User: The target is the DNA/RNA-binding protein Alba-like domain-containing protein from Trypanosoma.

Target sequence: MTTGKSDRPRNSVRVGYRGTKFLFVDITKHLLHDGEKEVYVSALGGAINEAVSVVEMLKDQQMVVVKKITTSRQVSEEPDDGPVDKIEIVVTKADGFDAKYEEQQKAREAKRLEKEKNEKEKATA

Starting minibinder: SRLERLTRLFEDYLEAFQAEFKAIEEKAKNAKGKKEKKEVEKEFKEYRKAFADMLEEFAFLFADALQ

Backbone model:
């Protein structure tokens, strides 16, 4: 974390182990919309399957194209830990990304506003 | 607008994590045996890691958006 405490590349996403696939799908779309030409989706060890799943979900939404896939083996920083396998998947915008992203954001905003209205009605009832 | 979109995304994930925490709490209240209790402990451990990862990602994104 030292060189990359808060200096990690803006276009890099490290997918965690479980329960966070949708988070990283959303972050990847956010970064591509926000000006990044490409996003590096990476994962270590047991999280590799999750990184592949994140990319496949993005492909199913027709939001990304895979540019490159790299595998490597990293030596652990902990002295007693063995090496860990890594995957890195480079994705770029698919055709029609911007229009689809805006449609998705409009739907998300509409759900948020409806939910806020329901919470206010519940709180006053 | 860029910051507003990021804030809305963060709020959605905070809410999702709150809902997940409550679901695990319900499992903890209903766990009767050793096996069920160990499974719930594992879910809390995974939850805390996922929540920390989410907070770290948004801290990075917000820091970038605010510069």

Advisor: All structures and effects on binding here are computed predictions, not measurements.

User: What does the binder substitution D12N do?

Advisor: D12, in helix 1, forms a salt bridge with target R108. The variant comes out behind in the prediction, with no reliable placement on the target. Asparagine is similar in size but neutral, so the charge probably matters.

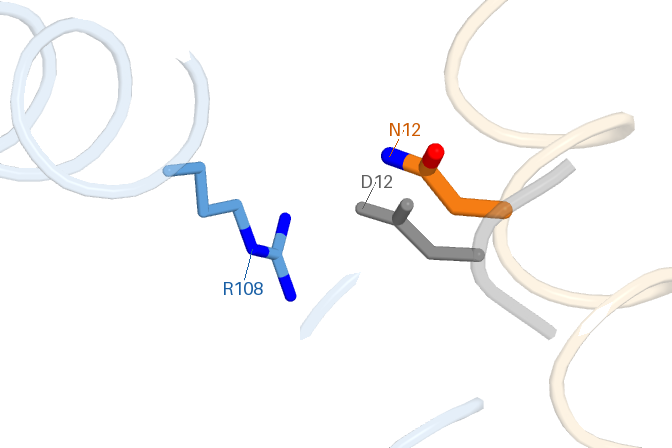
D12N beside target R108, with the old side chain gray, the new one orange and target residues blue. Here and below, any dashes link polar atoms that lie close in one sampled model; the description keeps to bonds found in a majority of the models.

User: What about A50L with L61Q?

Advisor: In helix 2, A50 grazes target T20 and L61 rests against target I27. The pair falls behind, and its docking is uncertain. Either crowding at 50 or lost hydrophobic contact at 61 could be responsible.

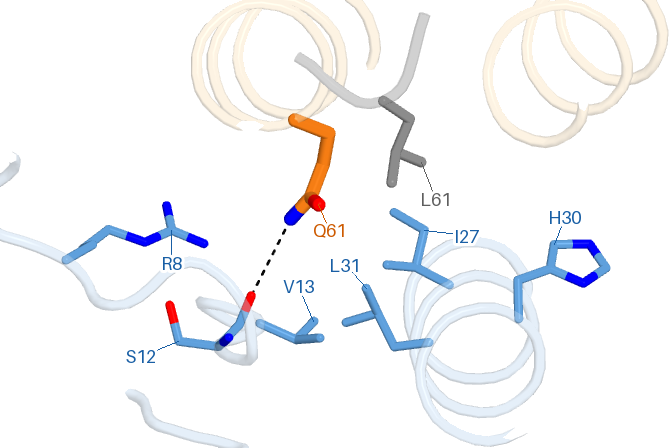
L61Q near target I27, H30 and L31.

User: And Y13V?

Advisor: Y13, in helix 1, lies against target F22, L23 and D26, hydrogen bonding to D26 and the backbone of the other two. The prediction puts valine behind, without a dependable pose. It is probably too short to replace the ring, and its side chain cannot hydrogen bond.

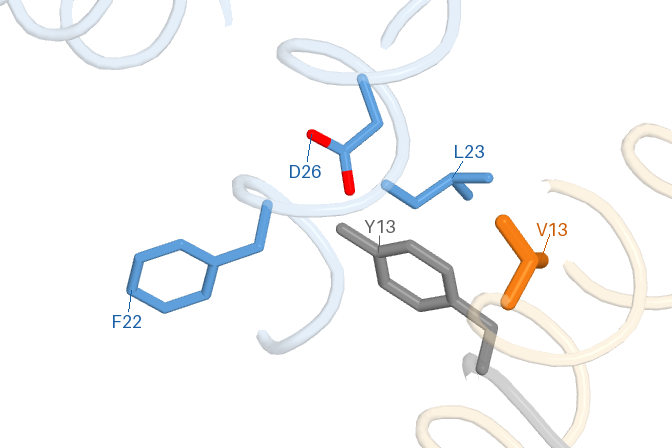
Y13V with target F22, L23 and D26.

User: How do L6R and F60Y fare together?

Advisor: L6 contacts target H30, while F60 lies along target R8 and R10. This variant comes out behind. No convincing complex emerges to show which substitution is responsible.

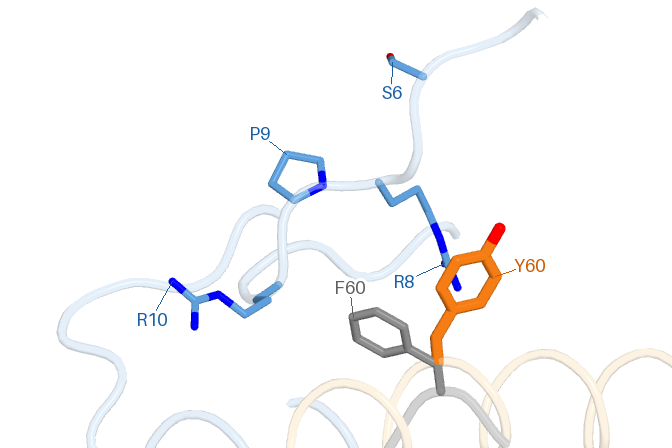
F60Y near target R8 and R10.

User: What happens with E20R?

Advisor: E20, in helix 1, has no consistent target partner. The variant comes out ahead in the prediction and becomes the working design. R20 only brushes target G19, too little to explain the gain clearly.

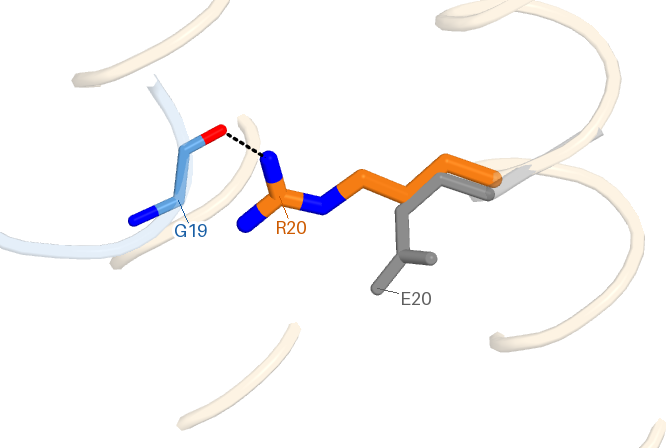
E20R beside target G19.

User: And E57R?

Advisor: E57, in helix 2, forms a salt bridge with target R8 and leans on target F24 and I27. Arginine lands behind the working design. It keeps the I27 contact but puts a positive charge near target R8, probably turning attraction into repulsion.

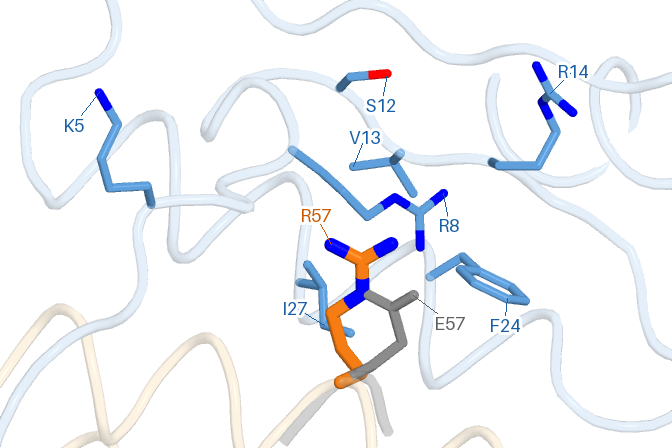
E57R with target R8, F24 and I27.

User: What about E15W with D53Q?

Advisor: E15 forms a salt bridge with target K115, and D53 skims target G16. The pair comes out ahead, and both substitutions join the working design. W15 lies against K115, while Q53 hydrogen bonds to the backbone of target R14 and Y17 and contacts Y17 and F24. Glutamine's longer reach and hydrogen-donating amide plausibly suit that backbone, but neither substitution can be credited alone.

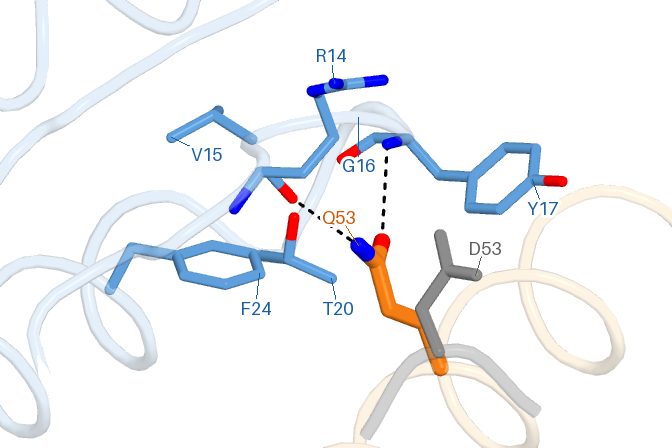
D53Q with target R14, Y17 and F24.

User: How about W15K with D64S?

Advisor: W15 rests on target K115, and D64 lies against target R10 in a salt bridge. The prediction is about level, so the working design stays. K15 finds no lasting partner and S64 hardly reaches R10, suggesting that the old contacts are dispensable, unless opposing effects cancel.

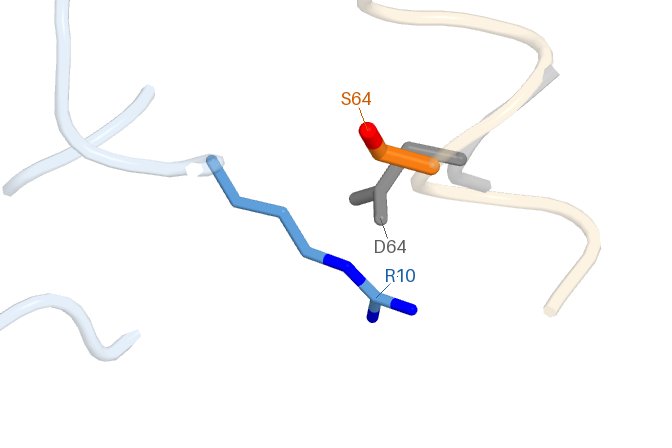
D64S beside target R10.

User: What does Y13E do?

Advisor: It replaces the ring that contacts target F22 and L23 and hydrogen bonds to D26. The variant comes out far behind, with no trustworthy pose. Glutamate probably both loses the ring's packing and repels D26.

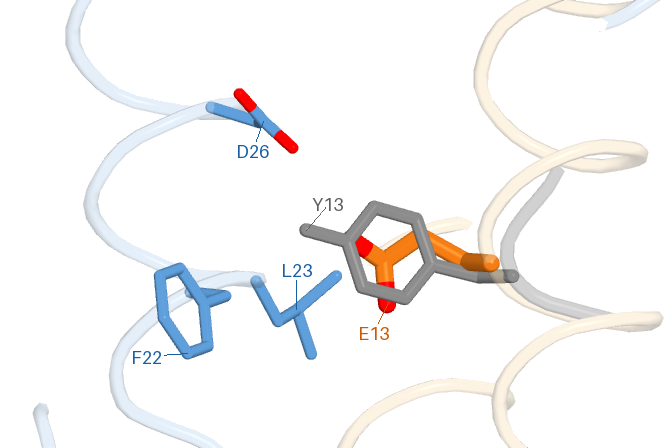
Y13E laid onto the earlier design's pose, with target F22, L23 and D26.

User: And L9A?

Advisor: L9, in helix 1, sits against target D26. Alanine falls far behind in the prediction. It only grazes target H30, and salt bridges from binder R5 to target E102 and binder D12 to target R108 disappear. Leucine's bulk may seat this stretch of helix.

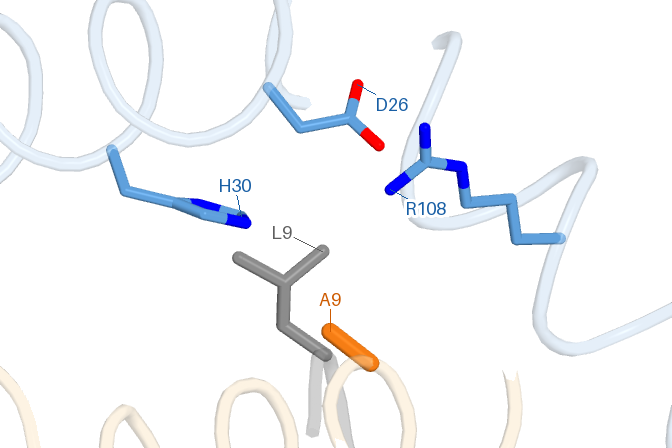
L9A with target D26, H30 and R108.

User: What about M54W?

Advisor: M54, in helix 2, presses against target L23. The prediction places tryptophan far behind. It still touches L23, while binder K42 approaches the like-charged target R18 and binder E46 pairs with that arginine. The rigid ring may fit less well than flexible methionine, though the contacts hardly explain so large a drop.

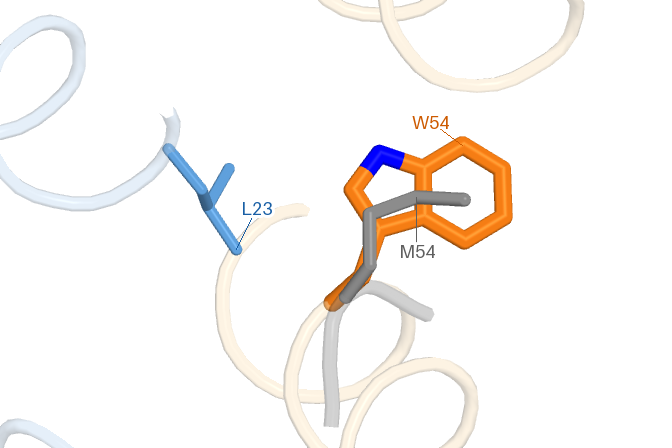
M54W beside target L23.

User: How do K49M and F58Y fare?

Advisor: K49 lies against target Y17, and F58 against target L23. Together the substitutions come out far behind. Both contacts persist, leaving the cause unclear. Burying tyrosine's hydroxyl could be costly, but so could losing lysine's charge.

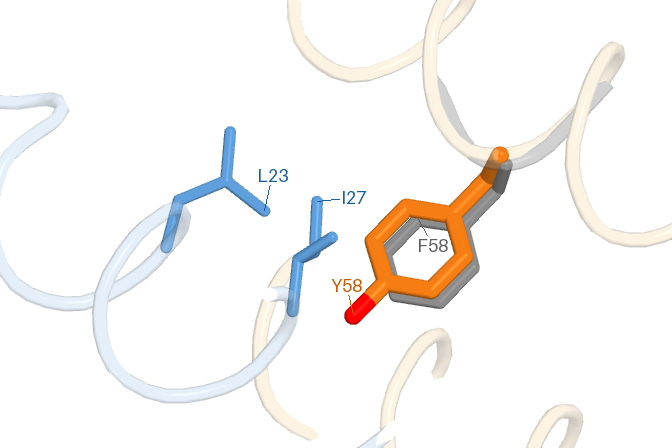
F58Y with target L23 and I27.

User: And W15E with E57A?

Advisor: W15 contacts target K115, while E57 pairs with target R8 and touches F24 and I27. This variant ends up behind. E15 regains its salt bridge to K115, but A57 loses the one to R8 and most of its packing. Elsewhere, binder Q53 gains a hydrogen bond to target T20 and binder L61 reaches target L31, while binder R5 loses target E102. A cost at position 57 would agree with E57R, though it is not isolated here.

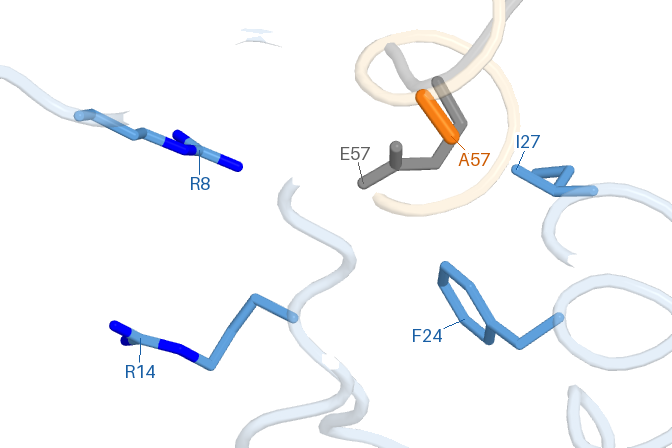
E57A with target R8, F24 and I27.

User: What happens with Y13H?

Advisor: Y13 contacts target F22, L23 and D26 through packing and hydrogen bonds. Histidine comes out ahead in the prediction and enters the working design. It keeps the packing and the bond to D26 but drops the backbone bonds. A ring that can bond to D26 therefore seems to be what counts, though why histidine beats tyrosine is unclear.

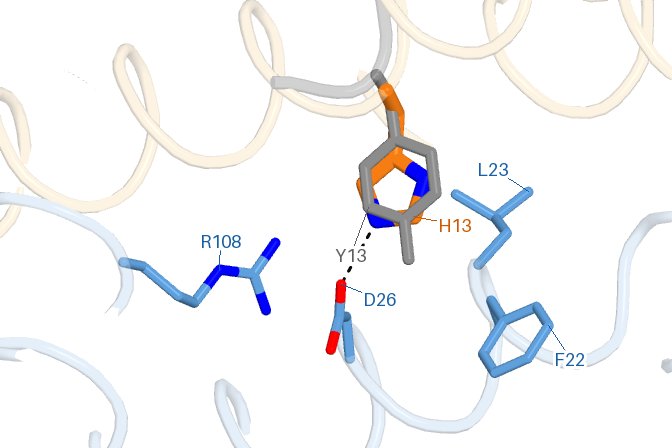
Y13H with target F22, L23 and D26.

User: What about L9Q with F60D?

Advisor: L9 now touches target D26 and H30, and F60 covers target S6, R8 and R10. The pair drops far behind. Q9 hydrogen bonds to target Y101, and D60 has no stable partner. Binder R5 meets target Q105, and binder L61 shifts from target I27 to H30. Lost hydrophobic packing at either substituted position is a plausible cause.

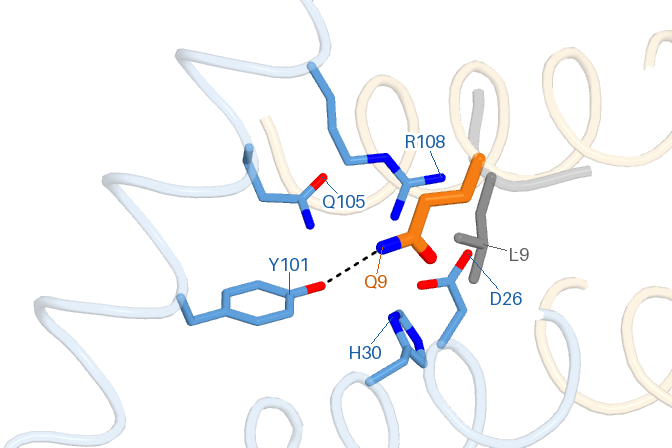
L9Q with target D26, H30 and Y101.

User: And A50Y?

Advisor: A50 lightly touches target Y17, R18 and T20. Tyrosine comes out behind, although it packs against all three and hydrogen bonds to the R18 backbone. The added contacts do not explain that, but this loop may accommodate a small neighbor more easily.

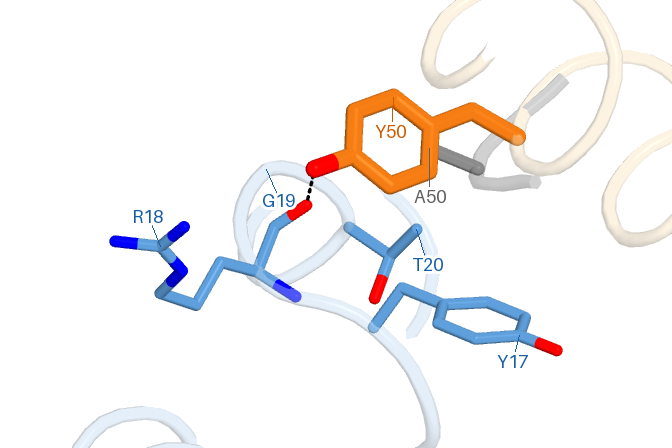
A50Y with target Y17, R18 and T20.

User: What does L9F do?

Advisor: L9 rests against target D26 and H30. The prediction leaves phenylalanine behind the working design. It keeps H30 but trades D26 for target Q105 and R108. Taken with L9A, this suggests a site suited to leucine's size and shape.

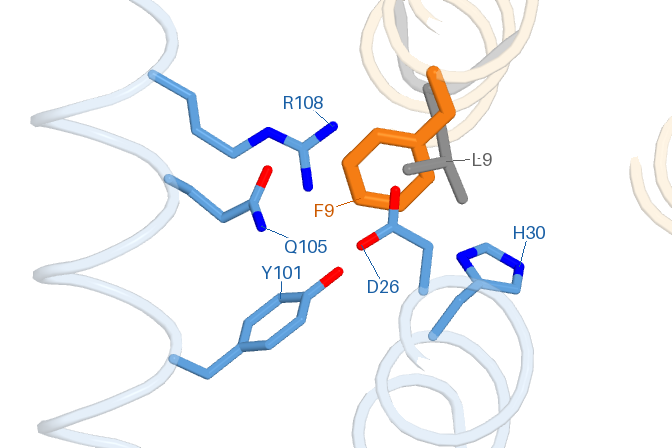
L9F with target H30, Q105 and R108.

User: How about F60I?

Advisor: F60 lies across target S6, R8 and R10. The variant comes out about even and is not kept. I60 only skims target R8, and binder R2 no longer sits near the like-charged target R10. The ring may be dispensable, or reduced repulsion may offset its loss.

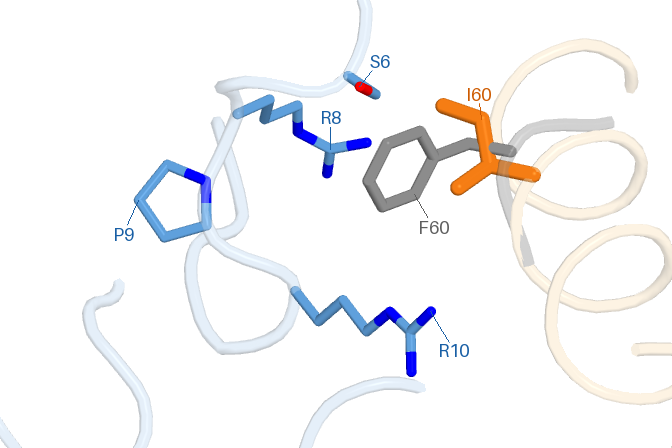
F60I with target S6, R8 and R10.

User: And Q67N?

Advisor: Q67, at the binder's C-terminus, makes no regular target contact. The prediction is essentially unchanged, and the working design stays. N67 is also unengaged, which probably explains the tie, although binder E11 now touches target R112.

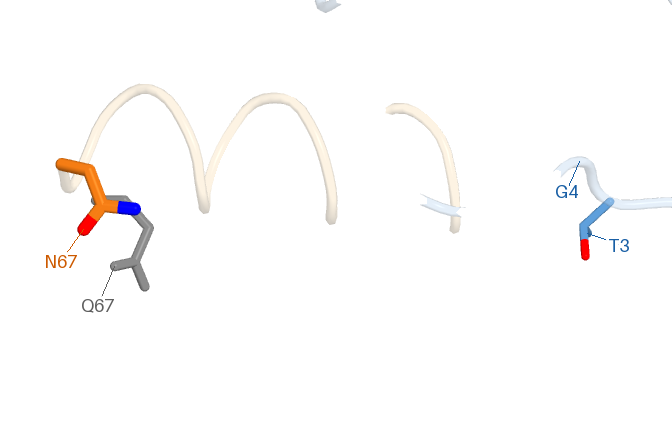
Q67N with target T3 and G4.

User: Which design is best overall?

Advisor: The one carrying Y13H, E15W, E20R and D53Q comes out far ahead of the start, with a confidently predicted interface.

Final sequence: SRLERLTRLFEDHLWAFQARFKAIEEKAKNAKGKKEKKEVEKEFKEYRKAFAQMLEEFAFLFADALQ

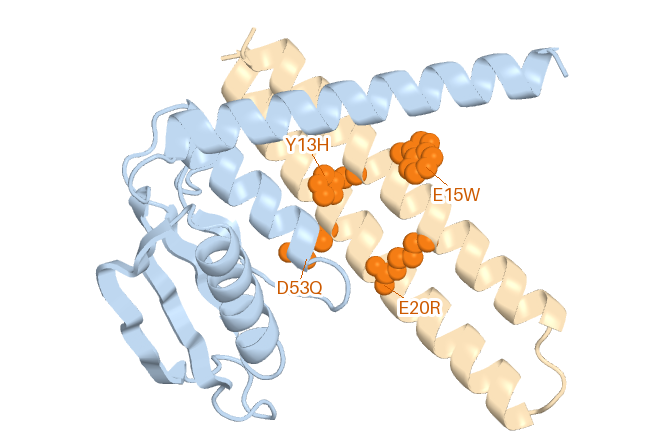
The final complex, with the target pale blue, the binder pale orange and side chains that differ from the start as orange spheres.

User: What does this target want from a binder?

Advisor: On binder helix 1, the predictions favor leucine at 9 against target D26 and H30, an acid at 12 facing target R108 and R112, and a hydrogen-bonding ring at 13, preferably histidine, against target F22, L23 and D26. They also favor arginine at 20, which bonds to the target's G19 backbone in the final model.

On helix 2, they favor methionine at 54 against target L23, glutamate at 57 facing target R8, and a small residue at 50. Binder Q53 and W15 are supported only as a pair, and the case for keeping L6, K49, F58 and L61 also rests on paired substitutions. Position 60 tolerates isoleucine, while 64 and 67 appear permissive.

For predicted binding, avoid shrinking or enlarging 9, neutralizing 12, removing the ring at 13, reversing the charge at 57, or putting bulky rings at 50 or 54.